Editing an antibody against RNA polymerase subunit omega

A methionine near the end of a helix is the most distinctive residue of this site, its flexible, oily side chain surrounded by heavy-chain loops. It belongs to the target, the omega subunit of DNA-directed RNA polymerase from Planctomycetota. The binder is an antibody Fv. All structures and binding effects here, however plausible, are computed rather than measured.

Target sequence: MIEALKSDEIVNKVGGRFKLTALIQKRMLELMDGARPLIERDDRMTDLEVVIQEVLQDKLTIDYAASGLAEPE

Starting design: VH: QVQLQQSGPEDVKPGASVKISCKASGYSSPYDIYLWNWVKQSPGKGLEWLAHILNEDLKAYNPSLKSRATLTVDKSSSTVYLELRSLTSEDSSVYYCARRTRRRGSPFKNYWGQGTTVTVSS VL: DIVMTQTPSSLPVSLGDQASISCRSSQSLLNKYGNNLLEWYLQKPGQSPKLLIYKASNRYSGVPDRFSGSGSGTDFTLKISRVEAEDLGIYYCFQTYLLVRTFGAGTKLELK

Here is the predicted structure of the unmutated complex.
Amino acid sequence: MIEALKSDEIVNKVGGRFKLTALIQKRMLELMDGARPLIERDDRMTDLEVVIQEVLQDKLTIDYAASGLAEPE
Amino acid sequence: QVQLQQSGPEDVKPGASVKISCKASGYSSPYDIYLWNWVKQSPGKGLEWLAHILNEDLKAYNPSLKSRATLTVDKSSSTVYLELRSLTSEDSSVYYCARRTRRRGSPFKNYWGQGTTVTVSS
Amino acid sequence: DIVMTQTPSSLPVSLGDQASISCRSSQSLLNKYGNNLLEWYLQKPGQSPKLLIYKASNRYSGVPDRFSGSGSGTDFTLKISRVEAEDLGIYYCFQTYLLVRTFGAGTKLELK
Repeated sequence: MIEALKSDEIVNKVGGRFKLTALIQKRMLELMDGARPLIERDDRMTDLEVVIQEVLQDKLTIDYAASGLAEPE
Repeated sequence: QVQLQQSGPEDVKPGASVKISCKASGYSSPYDIYLWNWVKQSPGKGLEWLAHILNEDLKAYNPSLKSRATLTVDKSSSTVYLELRSLTSEDSSVYYCARRTRRRGSPFKNYWGQGTTVTVSS
Repeated sequence: DIVMTQTPSSLPVSLGDQASISCRSSQSLLNKYGNNLLEWYLQKPGQSPKLLIYKASNRYSGVPDRFSGSGSGTDFTLKISRVEAEDLGIYYCFQTYLLVRTFGAGTKLELK
């Protein structure tokens, strides 16, 4: 389980848990495609930890509407 | 090379559930990205993307599943499961898993399982 | 959802022919990094699909250079410069722009 998804701070920053999850997935897929991290990376950081820091440091402008995910019921 | 081995064929009745497995050889590294996909192919028809799980917890589902599907992961065995509930004859298909893996500094790798046939018959 | 339209549905060829398969998306697949998030797959008879092309024009490892992908935005093409028997099967385009991914309906490459 991703600990950052439990934090109210990051969830509130993005505007909801569903939106946060979609943003993280889009960004992880960009890293899988070879995108460079937008933060300074410690070699011990996982790609997920990198994405969480990118969100916390306001480095991401990924449009949630482009995710193609419906809001959960 | 990495192989994906899927569970065997399923013959089930309408309304039942099925749980299909997909096991990767080798063990995962927490420093790699793993994208597991499930893809459906109905007889005489094309491919339909069903769902993915990114690493262990980040899931996305095709709305066409109408919340009838659940993806789970068993880390200890490197196995992903797709559970489909409330089956109808329209669910009779071959189900493929595929996994894309990206290690930092290396090109990604993409492998497919052999497919699992599910037959739903009254 | 992004609708992917492939043409033709069937493409009869002779070995050695050049083949061209079209894929059109209902919206642009070009992301903010300048990459077109479009993939091509081949499913040979009795086999699982296999990746040929990613990001519209990059060949996956081990894919022969007779396969080339091109296009941008909403219009994409897969070309096979000289069709070989091992190239026969069904070709699918696949968009990865949205988290809800979609395939085209497929193009069957078959002998005349």

Numbering runs sequentially along each chain, not by an antibody scheme. Each variant is compared with the parent sequence, the best design so far, which stays unchanged unless edits are carried forward.

1. Q: Heavy-chain Leu54 lies against target Gln25, Met28 and Leu29, and light-chain Arg101 grazes Leu29. What do Leu54 to Gly and Arg101 to Val do to the complex? A: They weaken it, in the prediction. Neither new residue holds a contact, and nearby contacts rearrange. Uncovering the oily helix face probably matters, though the edits are not separated.

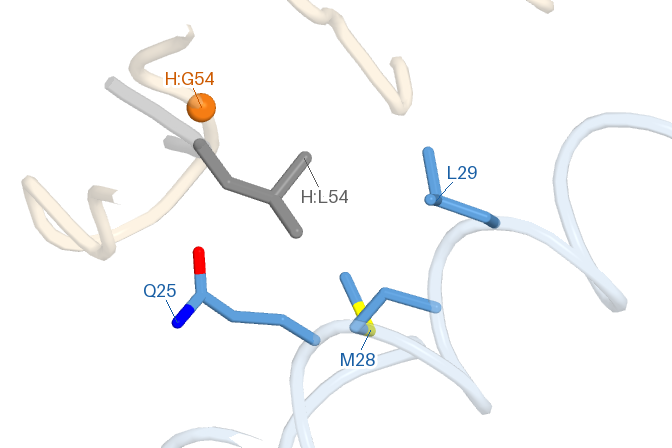
Heavy-chain Leu54 to Gly beside Gln25, Met28 and Leu29, with the old side chain gray, the new orange and target residues blue. Throughout, dashed lines are the polar contacts of just the one model drawn; a bond that most other predictions lack is treated as absent in the text.

2. Q: Light-chain Tyr33 hydrogen-bonds to target Arg27 and Glu30. Is Tyr33 to Lys tighter, looser or the same? A: About the same, as modelled. Lysine loses both bonds and brings a positive charge near Arg27, but still rests against Glu30, whose negative charge may compensate.

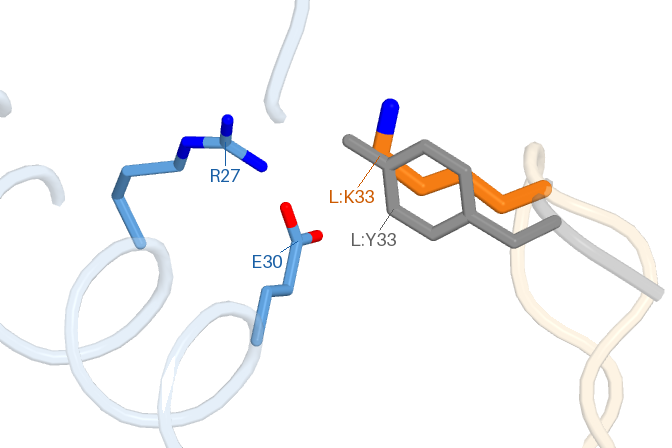
Light-chain Tyr33 to Lys beside target Arg27 and Glu30.

3. Q: Heavy-chain Arg100 leans on target Met32, while heavy-chain Asn110 has no lasting contact. Are Arg100 to Lys and Asn110 to His likely to hurt? A: No, predicted binding stays about level. Lysine keeps the Met32 contact and adds a salt bridge to target Asp33, and histidine stays clear. Water may compete too well for that charge pair to pay.

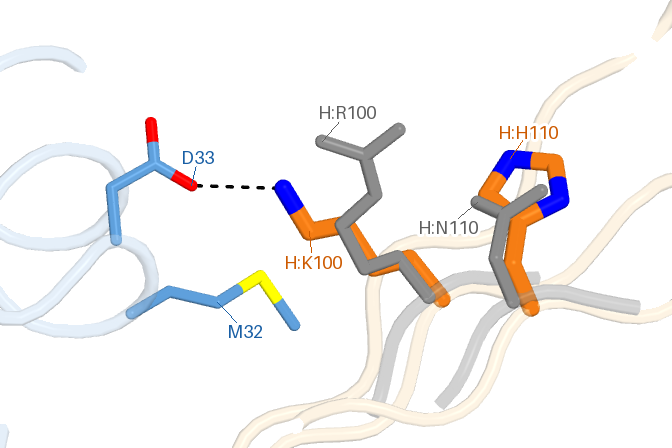
Heavy-chain Arg100 to Lys and Asn110 to His, with target Met32 and Asp33.

4. Q: Heavy-chain Tyr31 rests against target Arg44 and Thr46, and light-chain Tyr33 bonds to Arg27 and Glu30. What do Tyr31 to Ile and Tyr33 to Lys do together? A: They greatly weaken predicted binding, leaving no dependable placement on the target. The lysine was tolerated alone, so suspicion falls on Tyr31 or the combination. Isoleucine may be a poor substitute for a broad ring against this loop.

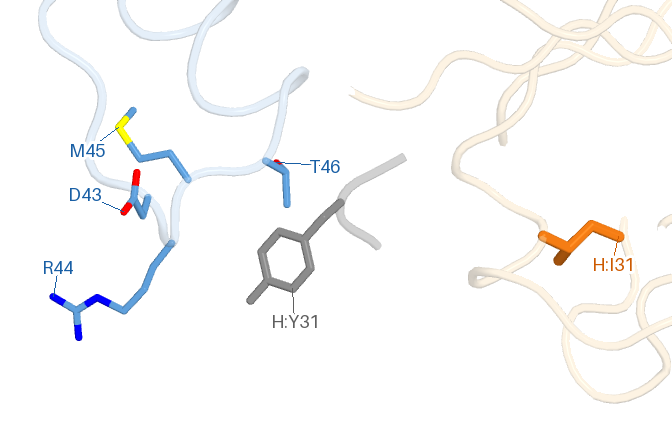
Heavy-chain Tyr31 to Ile, laid onto the parent's pose, beside target Arg44 and Thr46.

5. Q: Light-chain Leu99 nestles among target Ala22, Gln25, Lys26, Ser67 and Leu69, sharing a backbone hydrogen bond with Ser67. What is the verdict on Leu99 to Tyr? A: Looser, by prediction. Tyrosine keeps only Leu69, and light-chain Tyr97 loses its backbone bond to target Lys26. The ring seems too large for this niche.

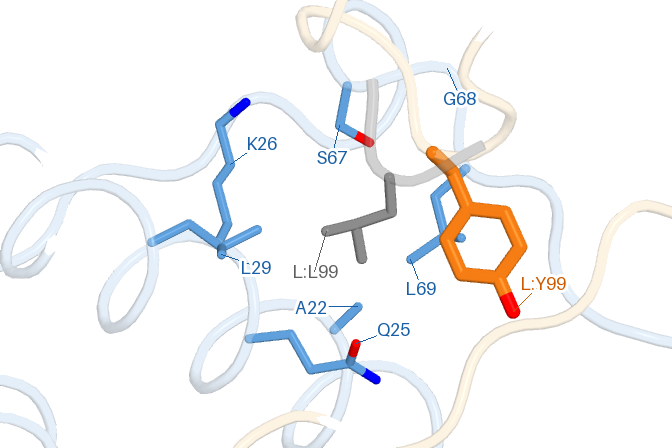
Light-chain Leu99 to Tyr among target Ala22, Gln25, Lys26, Ser67 and Leu69.

6. Q: Heavy-chain Arg102 touches target Met32 and hydrogen-bonds to its backbone, while the backbone of light-chain Tyr97 bonds to target Lys26. Would Arg102 to Ile with Tyr97 to Gln hurt? A: Yes, the pair is predicted to. Isoleucine still touches Met32 and glutamine brushes target Ala66, but both bonds vanish. Heavy-chain Tyr31 also leaves the target, suggesting a shift that cannot be pinned on either edit.

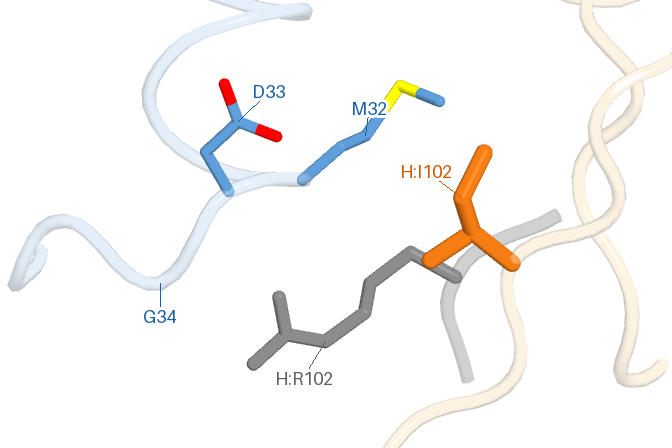
Heavy-chain Arg102 to Ile beside target Met32, Asp33 and Gly34.

7. Q: What does heavy-chain Arg102 to His do, given that arginine's hold on target Met32? A: Nothing notable is predicted. Histidine keeps the contact without the backbone bond, and heavy-chain Arg104 loses its bond to target Met45. The bond to Met32 therefore looks dispensable, and losing it is unlikely to explain the previous result alone.

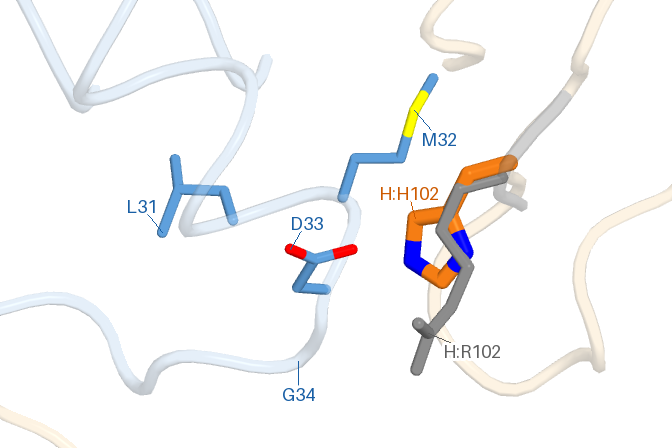
Heavy-chain Arg102 to His beside target Leu31, Met32 and Asp33.

8. Q: Heavy-chain Arg104 forms a salt bridge with target Asp43 and bonds to the backbone of Asp43 and Met45, but sits near positive Arg41. Is Arg104 to Leu tighter, looser or the same? A: Looser, as computed. Leucine touches target Leu31, Arg41 and Asp47 but cannot make those polar links, which apparently outweigh relief from the like charge.

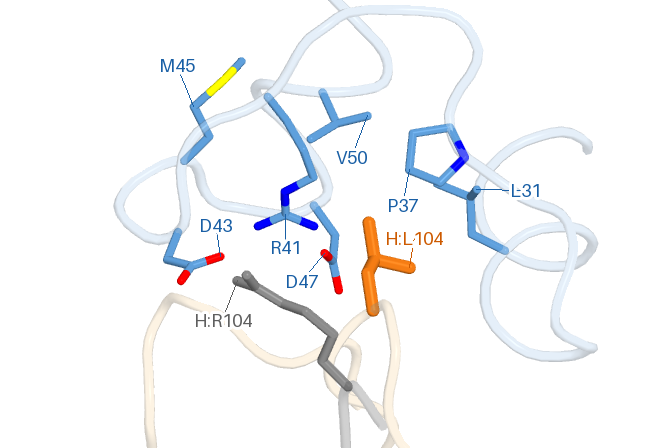
Heavy-chain Arg104 to Leu near target Leu31, Arg41, Asp43, Met45 and Asp47.

9. Q: Heavy-chain Leu58 contacts target Ile2, Ile24 and Gln25, and light-chain Leu99 fills the niche by Ala22 and Leu69. Are Leu58 to Ile and Leu99 to Arg likely to hurt? A: Yes, badly in the prediction, and the variant finds no reliable position. A long positive side chain beside target Lys26 is a plausible cause, though isoleucine's different branching may contribute.

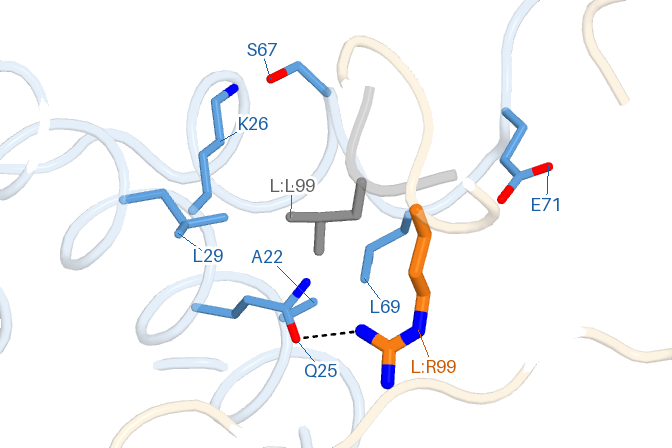
Light-chain Leu99 to Arg among target Ala22, Lys26, Ser67 and Leu69.

10. Q: Heavy-chain Arg102 holds target Met32, and light-chain Leu37 skims target Asp33. What do Arg102 to Glu and Leu37 to Phe do to the complex? A: They weaken it sharply, as modelled, and its arrangement becomes uncertain. Glutamate could be repelled by Asp33 and the helix end's backbone oxygens, or phenylalanine could crowd the interface.

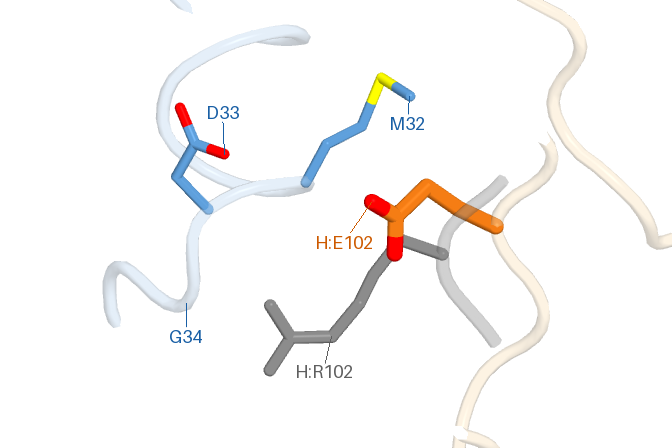
Heavy-chain Arg102 to Glu beside target Met32, Asp33 and Gly34.

11. Q: Light-chain Lys55 touches target Asp33 and bonds to its backbone, while light-chain Arg101 grazes target Leu29. What is the verdict on Lys55 to Ala with Arg101 to Ile? A: Much the same predicted binding. Neither replacement keeps a contact, so both positions appear to contribute little. That strengthens the suspicion that heavy-chain Leu54 mattered in variant 1.

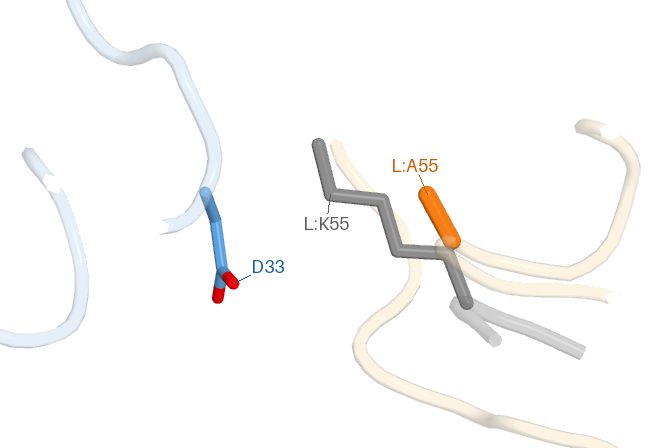
Light-chain Lys55 to Ala beside target Asp33.

12. Q: Heavy-chain Asn55 only brushes target Met28, and heavy-chain Asp57 touches target Met1 and Ile2, bonding to their backbone. Would Asn55 to Gln and Asp57 to Glu hurt? A: No, they are predicted to help, and both are carried forward. Glutamine settles against Met28, while glutamate keeps the Ile2 contact without the bonds. Longer reach may improve the fit, though neither edit is tested alone.

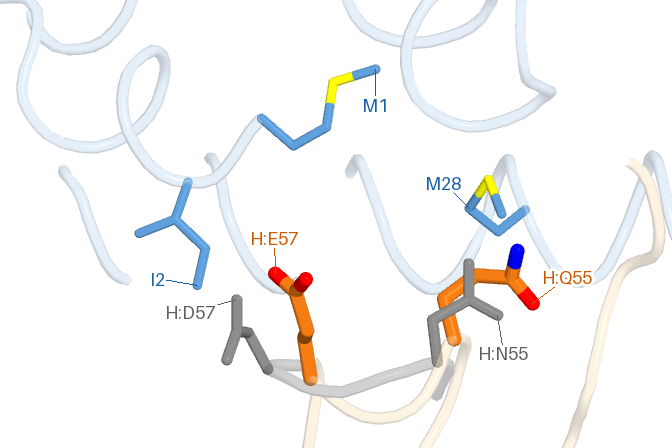
Heavy-chain Asn55 to Gln and Asp57 to Glu beside target Met1, Ile2 and Met28.

13. Q: Heavy-chain Phe108 just reaches target Met32. What does Phe108 to Trp do to the complex? A: It strengthens it in the prediction, and joins the parent sequence. Tryptophan lies against Met32 and hydrogen-bonds to target Asp33. Aromatic rings suit methionine's polarizable sulfur, and the larger ring probably covers it better.

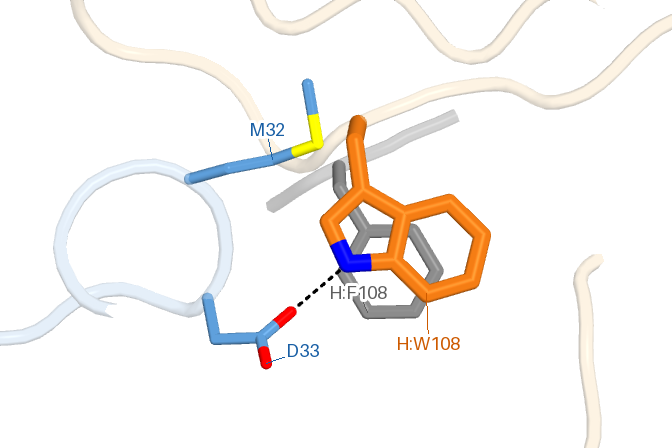
Heavy-chain Phe108 to Trp beside target Met32 and Asp33.

14. Q: Heavy-chain Pro30 skims target Thr46, and heavy-chain Ile33 sits among target Met28, Leu31, Met32 and Asp47. Is Pro30 to Leu with Ile33 to Glu tighter, looser or the same? A: Far looser, as computed. Leucine makes no lasting contact, glutamate retains only Met32, and heavy-chain Tyr31 comes off the target. A negative charge in an oily hollow beside Asp47 is probably costly, though losing proline may also reshape the loop.

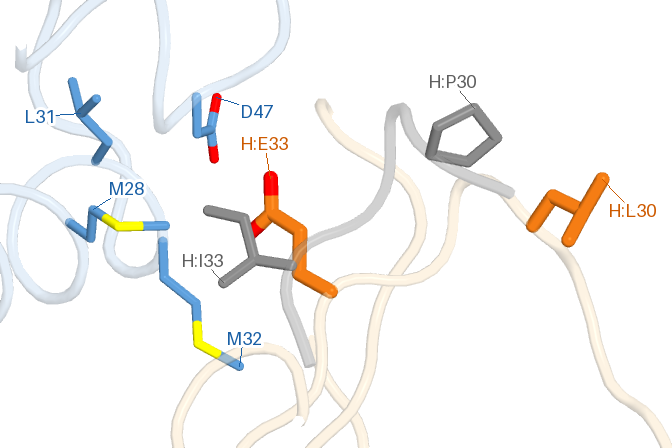
Heavy-chain Ile33 to Glu and Pro30 to Leu, with target Met28, Leu31, Met32 and Asp47.

15. Q: Heavy-chain Tyr34 grazes target Met32, and heavy-chain Thr101 has no lasting contact. Are Tyr34 to Asp and Thr101 to Ile likely to hurt? A: No, they should help according to the prediction, and both enter the parent sequence. The contacts do not explain why: neither position gains any, and heavy-chain Trp108 loses its bond to target Asp33.

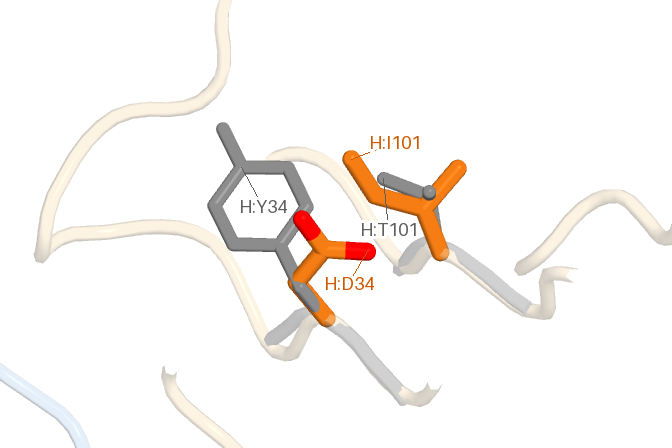
Heavy-chain Tyr34 to Asp and Thr101 to Ile, with no target residue close enough to draw.

16. Q: Heavy-chain Ala60 brushes target Gln25 and Leu69, and light-chain Lys32 now only skims target Glu30 and Thr61. What do Ala60 to Val and Lys32 to Asp do? A: Nothing notable, as modelled. Valine meets Leu69, aspartate stays clear, and heavy-chain Lys59 loses its backbone bond to Gln25. Small gains and losses may cancel.

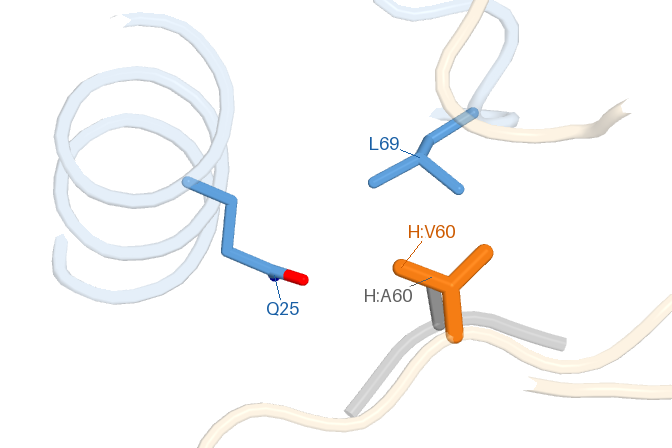
Heavy-chain Ala60 to Val beside target Gln25 and Leu69.

17. Q: Heavy-chain Pro30 skims target Thr46, and heavy-chain Leu54 covers target Gln25, Met28 and Leu29. What is the verdict on Pro30 to Glu with Leu54 to Ser? A: Much looser, by prediction. Glutamate reaches Thr46, but serine holds no contact, and heavy-chain Leu35, Gln55 and Glu57 lose contacts too. Serine, like glycine, is probably too small here, although replacing proline may share the blame.

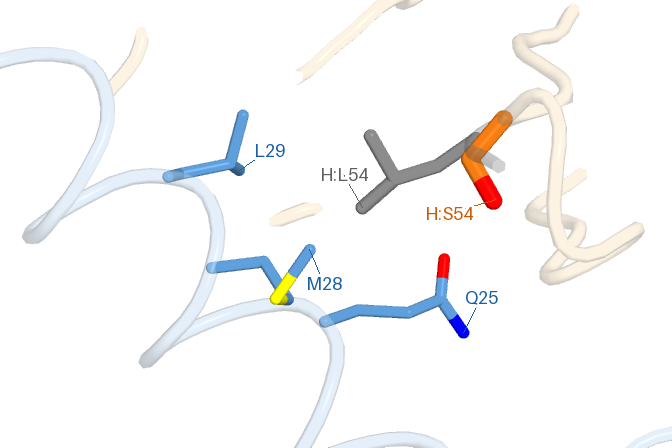
Heavy-chain Leu54 to Ser beside target Gln25, Met28 and Leu29.

18. Q: Light-chain Lys55 touches target Asp33 and bonds to its backbone. Would Lys55 to His hurt? A: No, predicted binding stays about the same. Histidine also touches and hydrogen-bonds to Asp33. As with alanine earlier, the position seems forgiving.

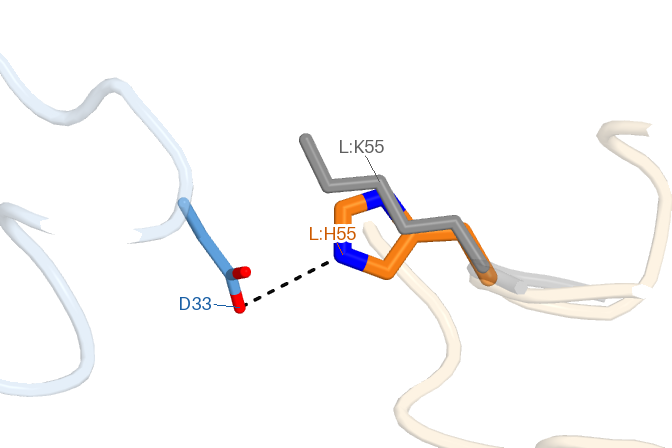
Light-chain Lys55 to His beside target Asp33.

The best design overall is variant 15, predicted to bind far better than the start, with a confidently modelled interface. It carries heavy-chain Tyr34 to Asp, Asn55 to Gln, Asp57 to Glu, Thr101 to Ile and Phe108 to Trp.

Final design: VH: QVQLQQSGPEDVKPGASVKISCKASGYSSPYDIDLWNWVKQSPGKGLEWLAHILQEELKAYNPSLKSRATLTVDKSSSTVYLELRSLTSEDSSVYYCARRIRRRGSPWKNYWGQGTTVTVSS VL: DIVMTQTPSSLPVSLGDQASISCRSSQSLLNKYGNNLLEWYLQKPGQSPKLLIYKASNRYSGVPDRFSGSGSGTDFTLKISRVEAEDLGIYYCFQTYLLVRTFGAGTKLELK

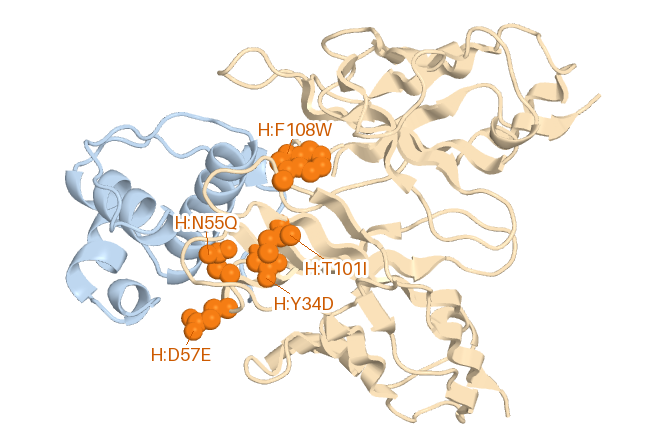
The whole final complex, with the target pale blue, the binder pale orange and side chains that differ from the start as orange spheres.

For this target, the predictions favor covering the oily helix face of Met28, Leu29, Leu31 and Met32. That means hydrophobic heavy-chain Ile33 and Leu54, with the large ring of Trp108 against target Met32, and the longer heavy-chain Gln55 and Glu57 as a pair. Around that core, they favor leucine-sized light-chain Leu99 in its niche, aromatic heavy-chain Tyr31, and heavy-chain Arg104 donating hydrogen bonds to the target's backbone at Asp43 and Met45. Light-chain positions 33 and 55 look more tolerant.

The predictions argue against tyrosine at light-chain 99 and leucine at heavy-chain 104. Less certainly, since the edits came in pairs, they advise avoiding arginine at light-chain 99, small residues at heavy-chain 54, negative charge at heavy-chain 33 or 102, and replacement of heavy-chain Pro30.